# Reshaping a nanobody's interface with an SMI1/KNR4 protein

A loop phenylalanine, with acidic residues nearby, marks this site on the target, an SMI1/KNR4 family protein from Cloacibacterium. Every structure and binding effect described here is computed, not measured.

Target sequence: MNYIIQKLKNLPYHTHLGSLLKPIESELKEYQFLITDYLFLSPEKDLPIQNFSSNYEIFDAENFLDLAQKDVKFNYGYFAAIPKDKEIVLDLENLPYVEGNPEIWYNDFLRDDAEIEIYAYDGSYSLIKFKNSKLSNTFAEYFPEAELLDNFQF

Starting nanobody: QVQLVESGGGLVQAGGSLRLSCAASGRTDSIRAVGWFRQAPGKEREIVGAITSDGSYTYYADSVRGRVTISRDYAQNTVYLQMNSLKPEDTAVYYCAAKLRLRPGTKSDSRGGGYWGQGTQVTVSS

A model of the two together, with the target as the first chain:
């Protein structure tokens, strides 16, 4: 079960990760996080990411959740929760990407090792995909404005 | 591949104005955003500001807010940095950088960031 959020009833602004992940926050400590293809707006000065310095970052759960609580609006971004006991292997010529990637709109994951994938698109959409149905149900109960990705039309 | 060339640097008196240009060539359709940076002698490189490729968002560092404007000329693939009320503290080499959209087969600099120009010197005399 995969979801898209277009309306900002329960988010302070589109793609605020901390608010988006709030209903499942306690389950995230068992993951590490890969972030790729990001472009963001923020008034914050001391962020662990910079728009022009890297095409990807890898965070442990604590550092990712710290970032997620910051006042950061992602116009674009791919965020993958990967079990912390897995070695992340990257092909730097084929990093996951969001802008212009039709695959983000289908139910399939971009990475096989990811258990949750989050997509910030165009500053207007939050997409989230789950392999775990318990987590997806918890998410959907918390966000009544979330729609099934299968039912979404532009 | 993208190439960036800065121009418009030079010597200017304090209180003066200067417009820098960042001309892009190559696969310019892959550019997602352009940033302006500067590096003063003995200091680390710092962001001055940035603009998205569609012009929908501009960002300015606090140290220059109110004194600079970033704009673009889509036809010439050029981004401008207009600097006003210049101070001796603005003396630096100014660089532009491009952040590219990721695509399969596009080389990425995993730790070094985007594509950079060679820089243009700005010197503000008192």
């Amino acid at each position: 079960m995969n979801y898209i959020i277009q309306k900002l009833k329960n988010l302070p602004y589109h793609t605020h990760l901390g608010s988006l992940l709030k209903p499942i926050e306690s389950e995230l400590k068992e993951y590490q996080f890969l972030i790729t293809d990001y472009l963001f707006l923020s008034p914050e000065k001391d962020l662990p990411i910079q728009n022009f310095s890297s095409n990807y970052e890898i965070f442990d759960a604590e550092n990712f959740l710290d970032l997620a609580q910051k006042d950061v609006k992602f116009n674009y971004g791919y965020f993958a929760a990967i079990p912390k006991d897995k070695e992340i292997v990257l092909d730097l010529e084929n990093l996951p990407y969001v802008e212009g990637n039709p695959e983000i709109w289908y139910n399939d994951f971009l990475r096989d090792d990811a258990e949750i994938e989050i997509y910030a698109y165009d500053g207007s959409y939050s997409l989230i995909k789950f392999k775990n149905s318990k987590l997806s149900n918890t998410f959907a109960e918390y966000f009544p404005e979330a729609e099934l990705l299968d039912n979404f039309q532009f | 591949q993208v190439q960036l060339v800065e121009s418009g640097g030079g010597l200017v008196q304090a209180g003066g104005s200067l417009r820098l240009s960042c001309a892009a060539s190559g696969r310019t359709d892959s550019i997602r955003a352009v940033g302006w940076f500067r590096q003063a002698p003995g200091k680390e490189r710092e962001i001055v500001g940035a603009i998205t490729s569609d012009g929908s968002y501009t960002y300015y560092a606090d140290s220059v807010r109110g004194r600079v404007t970033i704009s673009r000329d889509y036809a010439q693939n050029t981004v401008y940095l207009q600097m006003n009320s210049l101070k001796p503290e603005d003396t630096a080499v100014y660089y532009c950088a491009a952040k590219l959209r990721l695509r399969p087969g596009t080389k990425s600099d995993s730790r070094g960031g985007g594509y950079w120009g060679q820089g243009t010197q700005v010197t503000v005399s008192s």

Numbering runs sequentially along each chain, without an antibody scheme. The phenylalanine is target F52, initially surrounded by binder A33, F37, A50 and K99. Binder R32 and R101 pair with acidic side chains, while CDR3 follows the target loop from L92 to E99. Each mutant is built on and compared with the template, the best design so far.

## G114→A

Binder G114, in CDR3, only grazes target F52. For G114→A, predicted binding is higher. The new methyl group packs against the ring, probably helping to bury it. Although two hydrogen bonds disappear elsewhere, this mutant becomes the template.

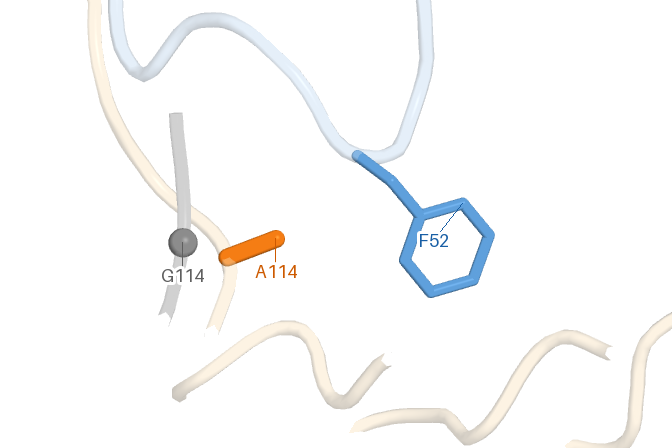
G114→A beside target F52, with the old side chain gray, the new one orange and target residues blue. Only one of the repeated predictions is pictured each time, with dashes for its possible hydrogen bonds; the text counts only contacts that most of the models share.

## V34→T

Binder V34, in CDR1, also lies at the fringe of target F52. Against the template, V34→T is predicted to be equivalent. The similarly sized threonine stays just as peripheral, so its hydroxyl apparently adds nothing. The template keeps valine.

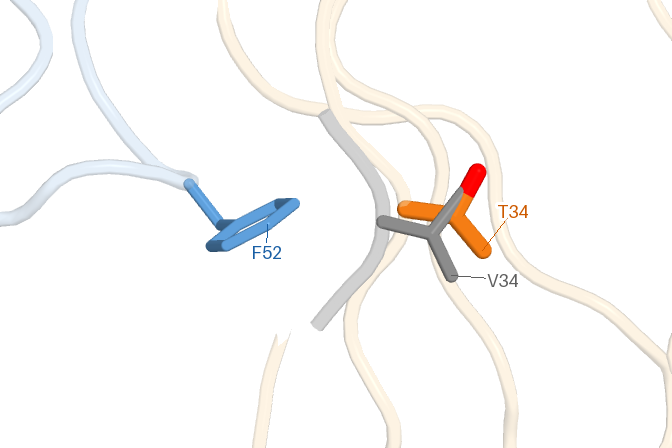
V34→T beside target F52.

## L102→G + R103→S + K107→A + R111→D

Binder L102 rests against target D37, N55, L95 and Y97, and R103 hydrogen-bonds to the target E99 backbone. K107 lies against target E93, while R111 brushes target S53. The predicted change in binding is a large decrease. No reliable pose emerges; stripping several CDR3 contacts at once is a plausible cause.

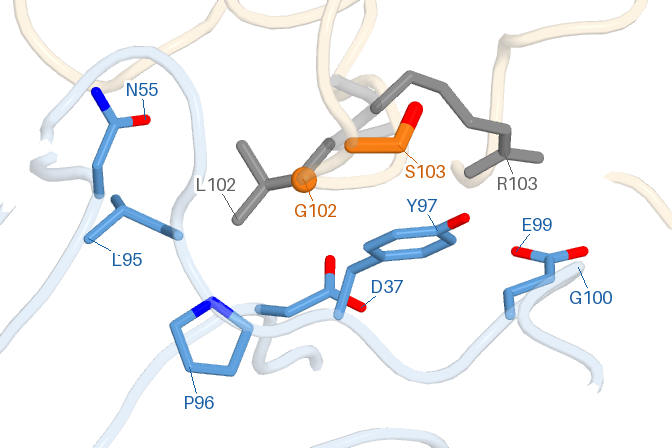
L102→G and R103→S, with target D37, N55, L95, Y97 and E99.

## K99→I + L102→S + R103→G + P104→N

Binder K99 packs against target N51 and F52 and hydrogen-bonds to the N51 and S54 backbones. L102 and R103 make the contacts just described, and P104 leans on target Y97. For this mutant, predicted binding is much lower. The nanobody cannot be placed reliably, perhaps because CDR3 gives up both packing and hydrogen-bond donors.

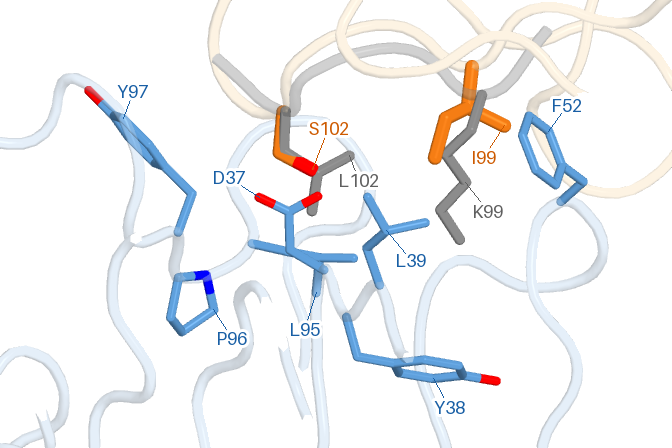
L102→S and K99→I, with target D37, F52, L95 and Y97.

## R32→N + P104→D + G105→Y + A114→L

Binder R32 forms salt bridges with target D37 and E99. P104 meets target Y97, G105 shares a backbone hydrogen bond with target E93, and A114 contacts target F52. Relative to the template, modelled binding is far weaker. There is no dependable pose to inspect, though crowding and a more negative charge near an acidic surface are both suspects.

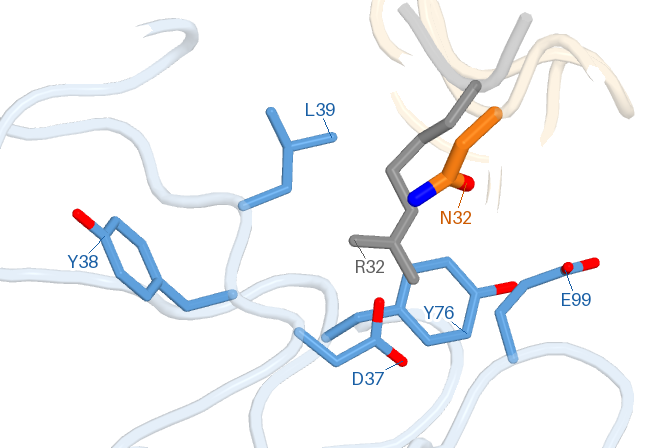
R32→N, with target D37, L39, Y76 and E99.

## S56→R + L102→I + P104→K + T106→Q

Binder S56, in CDR2, has no stable partner. L102 occupies its patch around target L95, P104 rests on target Y97, and T106 skims target L92 and E93. The computed effect is an increase in binding, and all four substitutions enter the template.

R56 now forms a salt bridge with target D122, and I102 retains target D37, L95 and Y97, while K104 and Q106 make only light contact. The new charge pair is an attractive explanation, but its contribution is not isolated.

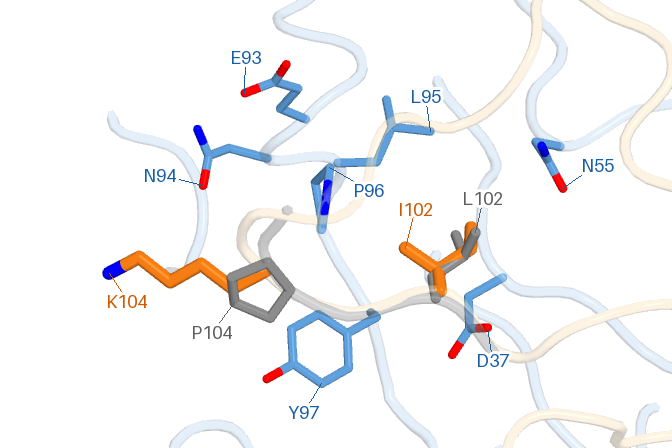
L102→I and P104→K, with target D37, E93, N94, L95 and Y97.

## R111→D

Binder R111 makes only glancing contact with target S53. For R111→D, predicted binding holds steady. Aspartate finds no lasting partner, suggesting the position is too peripheral for charge reversal to matter. The template is unchanged.

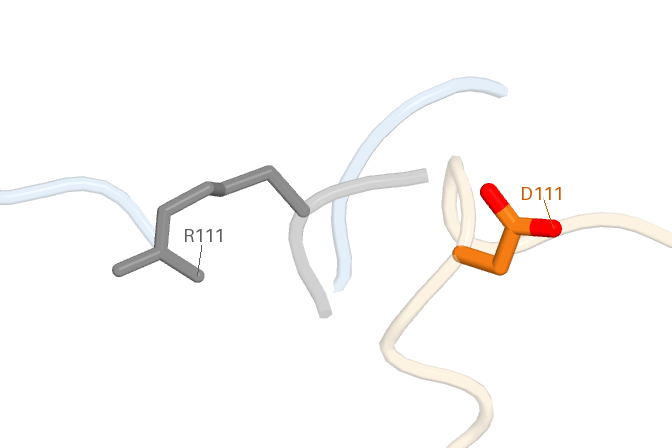
R111→D, with the old binder laid onto the new pose and no target residue close enough to draw.

## T52→A + R56→K + Y57→F + R111→Y

Binder T52 grazes target L39 and N75, R56 pairs with target D122, Y57 packs against target L41 and N75, and R111 brushes target S53. Mutant and template are predicted to bind about equally, so the template stays. K56 preserves the salt bridge and F57 covers target L39, F40 and L41. Conserving the charge and the ring probably suffices.

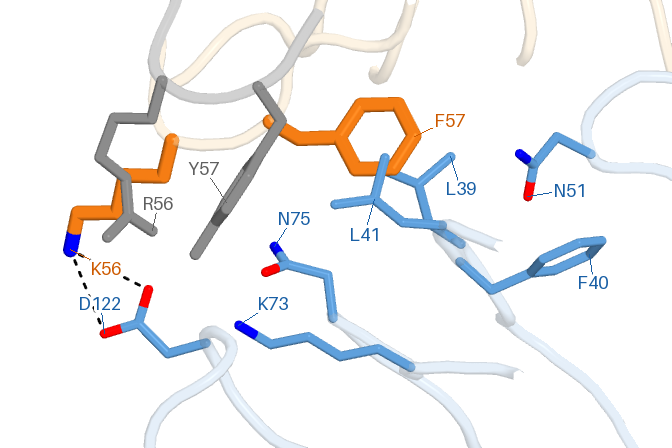
Y57→F and R56→K, with target L39, F40, L41, N75 and D122.

## S108→T

Binder S108 sits against target N55 and hydrogen-bonds to the target L92 backbone. The predicted change in binding is essentially none, and serine stays. Threonine only skims both residues, which suggests those hydrogen bonds contribute little overall.

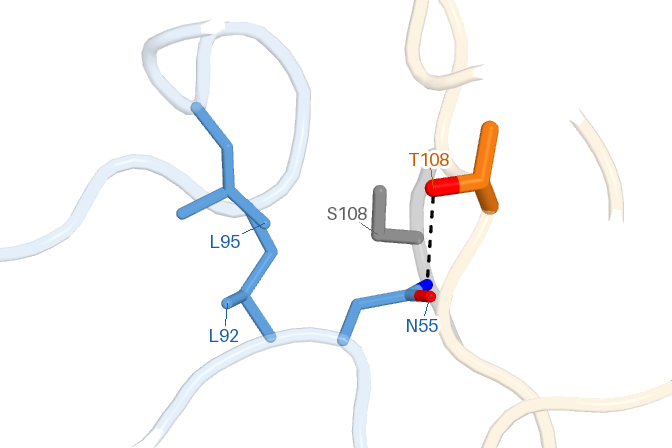
S108→T, with target N55, L92 and L95.

## A33→N + A50→G + T52→P + G105→N

Binder A33 and A50 both contact target F52, binder T52 lies near target L39 and N75, and G105 bonds to the target E93 backbone. For this combination, predicted binding is lower.

The pose shifts. N33 keeps target F52 and gains a hydrogen bond to target E99, but G50 and N105 lose contact, and binder E44 approaches the like-charged target D46. These costs may outweigh the new bond.

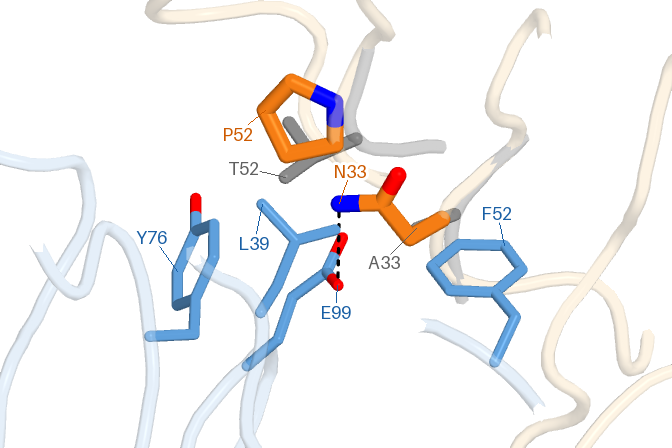
A33→N and T52→P, with target L39, F52, Y76 and E99 and the old binder laid onto the new pose.

## R32→W + Y57→H + G105→H + G113→Y

Binder R32 bridges target D37 and E99, and Y57 covers target L41 and N75. G105 bonds to target E93, while G113 skirts target S53 to N55. Against the template, expected binding is far weaker, with no trustworthy pose. Rings in place of two glycines might crowd the interface or distort CDR3, but no single substitution can be blamed.

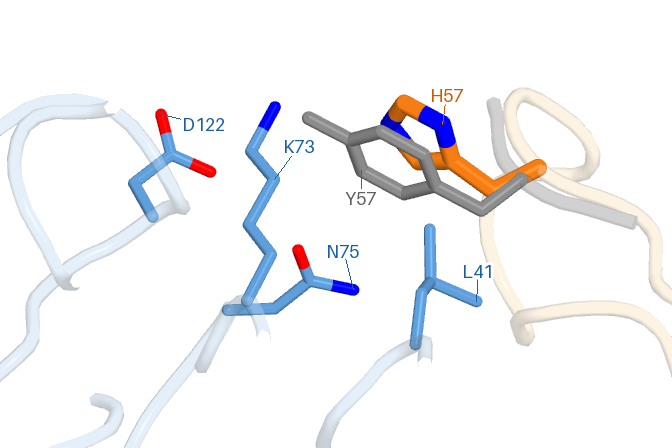
Y57→H laid onto the earlier design's pose, with target L41, K73, N75 and D122.

## R56→H + Y59→R + S108→G + G112→I

Binder R56 pairs with target D122, and S108 contacts target N55 and L92. Y59 lightly touches target S42, as G112 does target S53 and S54. The computed change is a decrease in binding.

R59 and I112 gain hydrogen bonds to target S42 and N55 respectively, but H56 loses the salt bridge and G108 merely grazes target E93. Since S108→T loosens that position's contacts without penalty, the missing bridge seems the likelier cost, though altered loop flexibility could also matter.

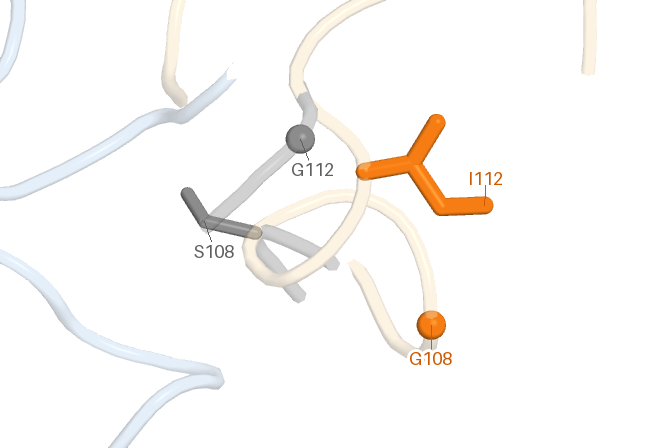
S108→G and G112→I, with the old binder laid onto the new pose and no target residue close enough to draw.

## R32→L + Y57→W + L100→P + R111→D

Binder R32 holds target D37 and E99, and Y57 lies on target L41 and N75. L100 has no stable contact, and R111 hardly reaches target S53. For this mutant, predicted binding is higher, and it becomes the template.

L32 trades salt bridges for packing against target L39 and E99, W57 keeps tyrosine's partners, and P100 and D111 make no lasting contact. The unchanged R103 gains packing with target Y97 and a salt bridge to target E99. Proline may favor a better CDR3 conformation, but only R111→D has been tested alone, and it is neutral.

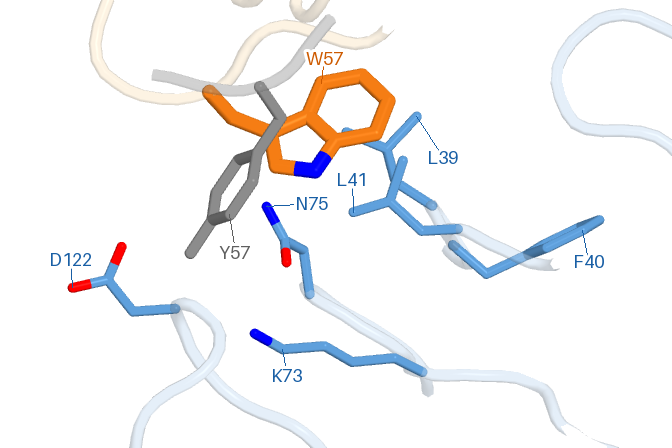
Y57→W, with target L39, F40, L41, N75 and D122.

## R103→T

Binder R103 now lies against target Y97 and engages both the backbone and carboxylate of target E99. Compared with the template, R103→T is predicted to bind far more weakly. Threonine only brushes target E93 and Y97, and binder L32 and K99 also lose contacts. A short, neutral side chain apparently cannot replace arginine's reach and charge.

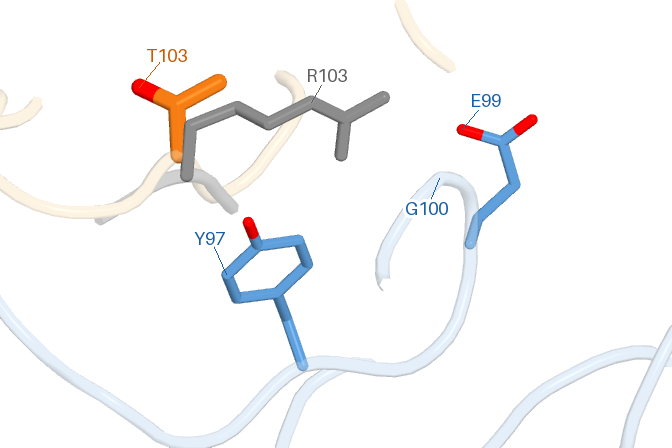
R103→T, with target Y97, E99 and G100.

## W57→F

Binder W57 packs against target L41 and N75. The predicted change in binding is negligible, so tryptophan stays. Phenylalanine contacts target N75 and D122, suggesting that this surface accommodates aromatic rings of different sizes.

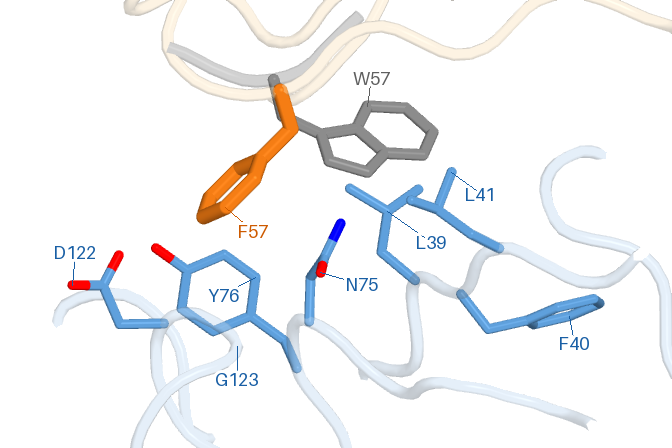
W57→F, with target L39, L41, N75 and D122.

## The resulting design and what the target wants

The best design carries R32→L + S56→R + Y57→W + L100→P + L102→I + P104→K + T106→Q + R111→D + G114→A. Its predicted binding is far better than the starting nanobody's, and its interface is modelled with moderate confidence.

Final sequence: QVQLVESGGGLVQAGGSLRLSCAASGRTDSILAVGWFRQAPGKEREIVGAITSDGRWTYYADSVRGRVTISRDYAQNTVYLQMNSLKPEDTAVYYCAAKPRIRKGQKSDSDGGAYWGQGTQVTVSS

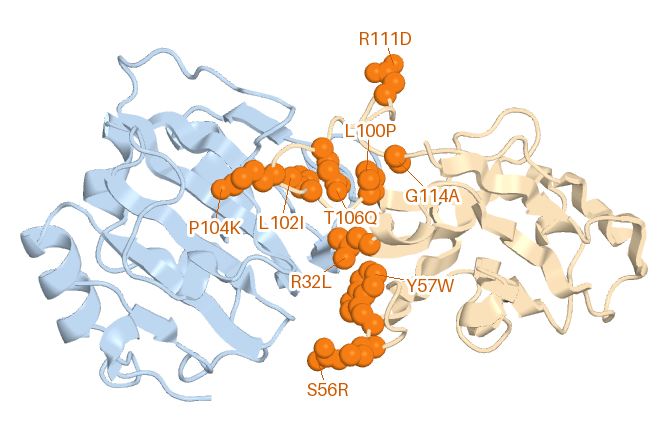
The whole final complex, with the target pale blue, the binder pale orange and side chains that differ from the start as orange spheres.

The predictions favor enclosing target F52 with binder F37, K99 and small nonpolar side chains at 50, 97 and 114, where alanine beats glycine. They also strongly favor arginine over threonine at binder 103, reaching target Y97 and E99. The preferences at 114 and 103 rest on single substitutions and are the best supported.

Mostly from combined substitutions, they favor arginine or lysine at binder 56 opposite target D122, and tyrosine, phenylalanine or tryptophan at 57. Leucine or isoleucine suits 102, against target L95 and Y97, and leucine can replace arginine at 32. Binder 34, 108 and 111 tolerate the single substitutions tried.

The predictions argue against shortening the contacting side chains of CDR3, especially R103. Binder G105, whose backbone bonds to target E93, is also best left alone: every mutant replacing it fares worse, although each carries other substitutions too.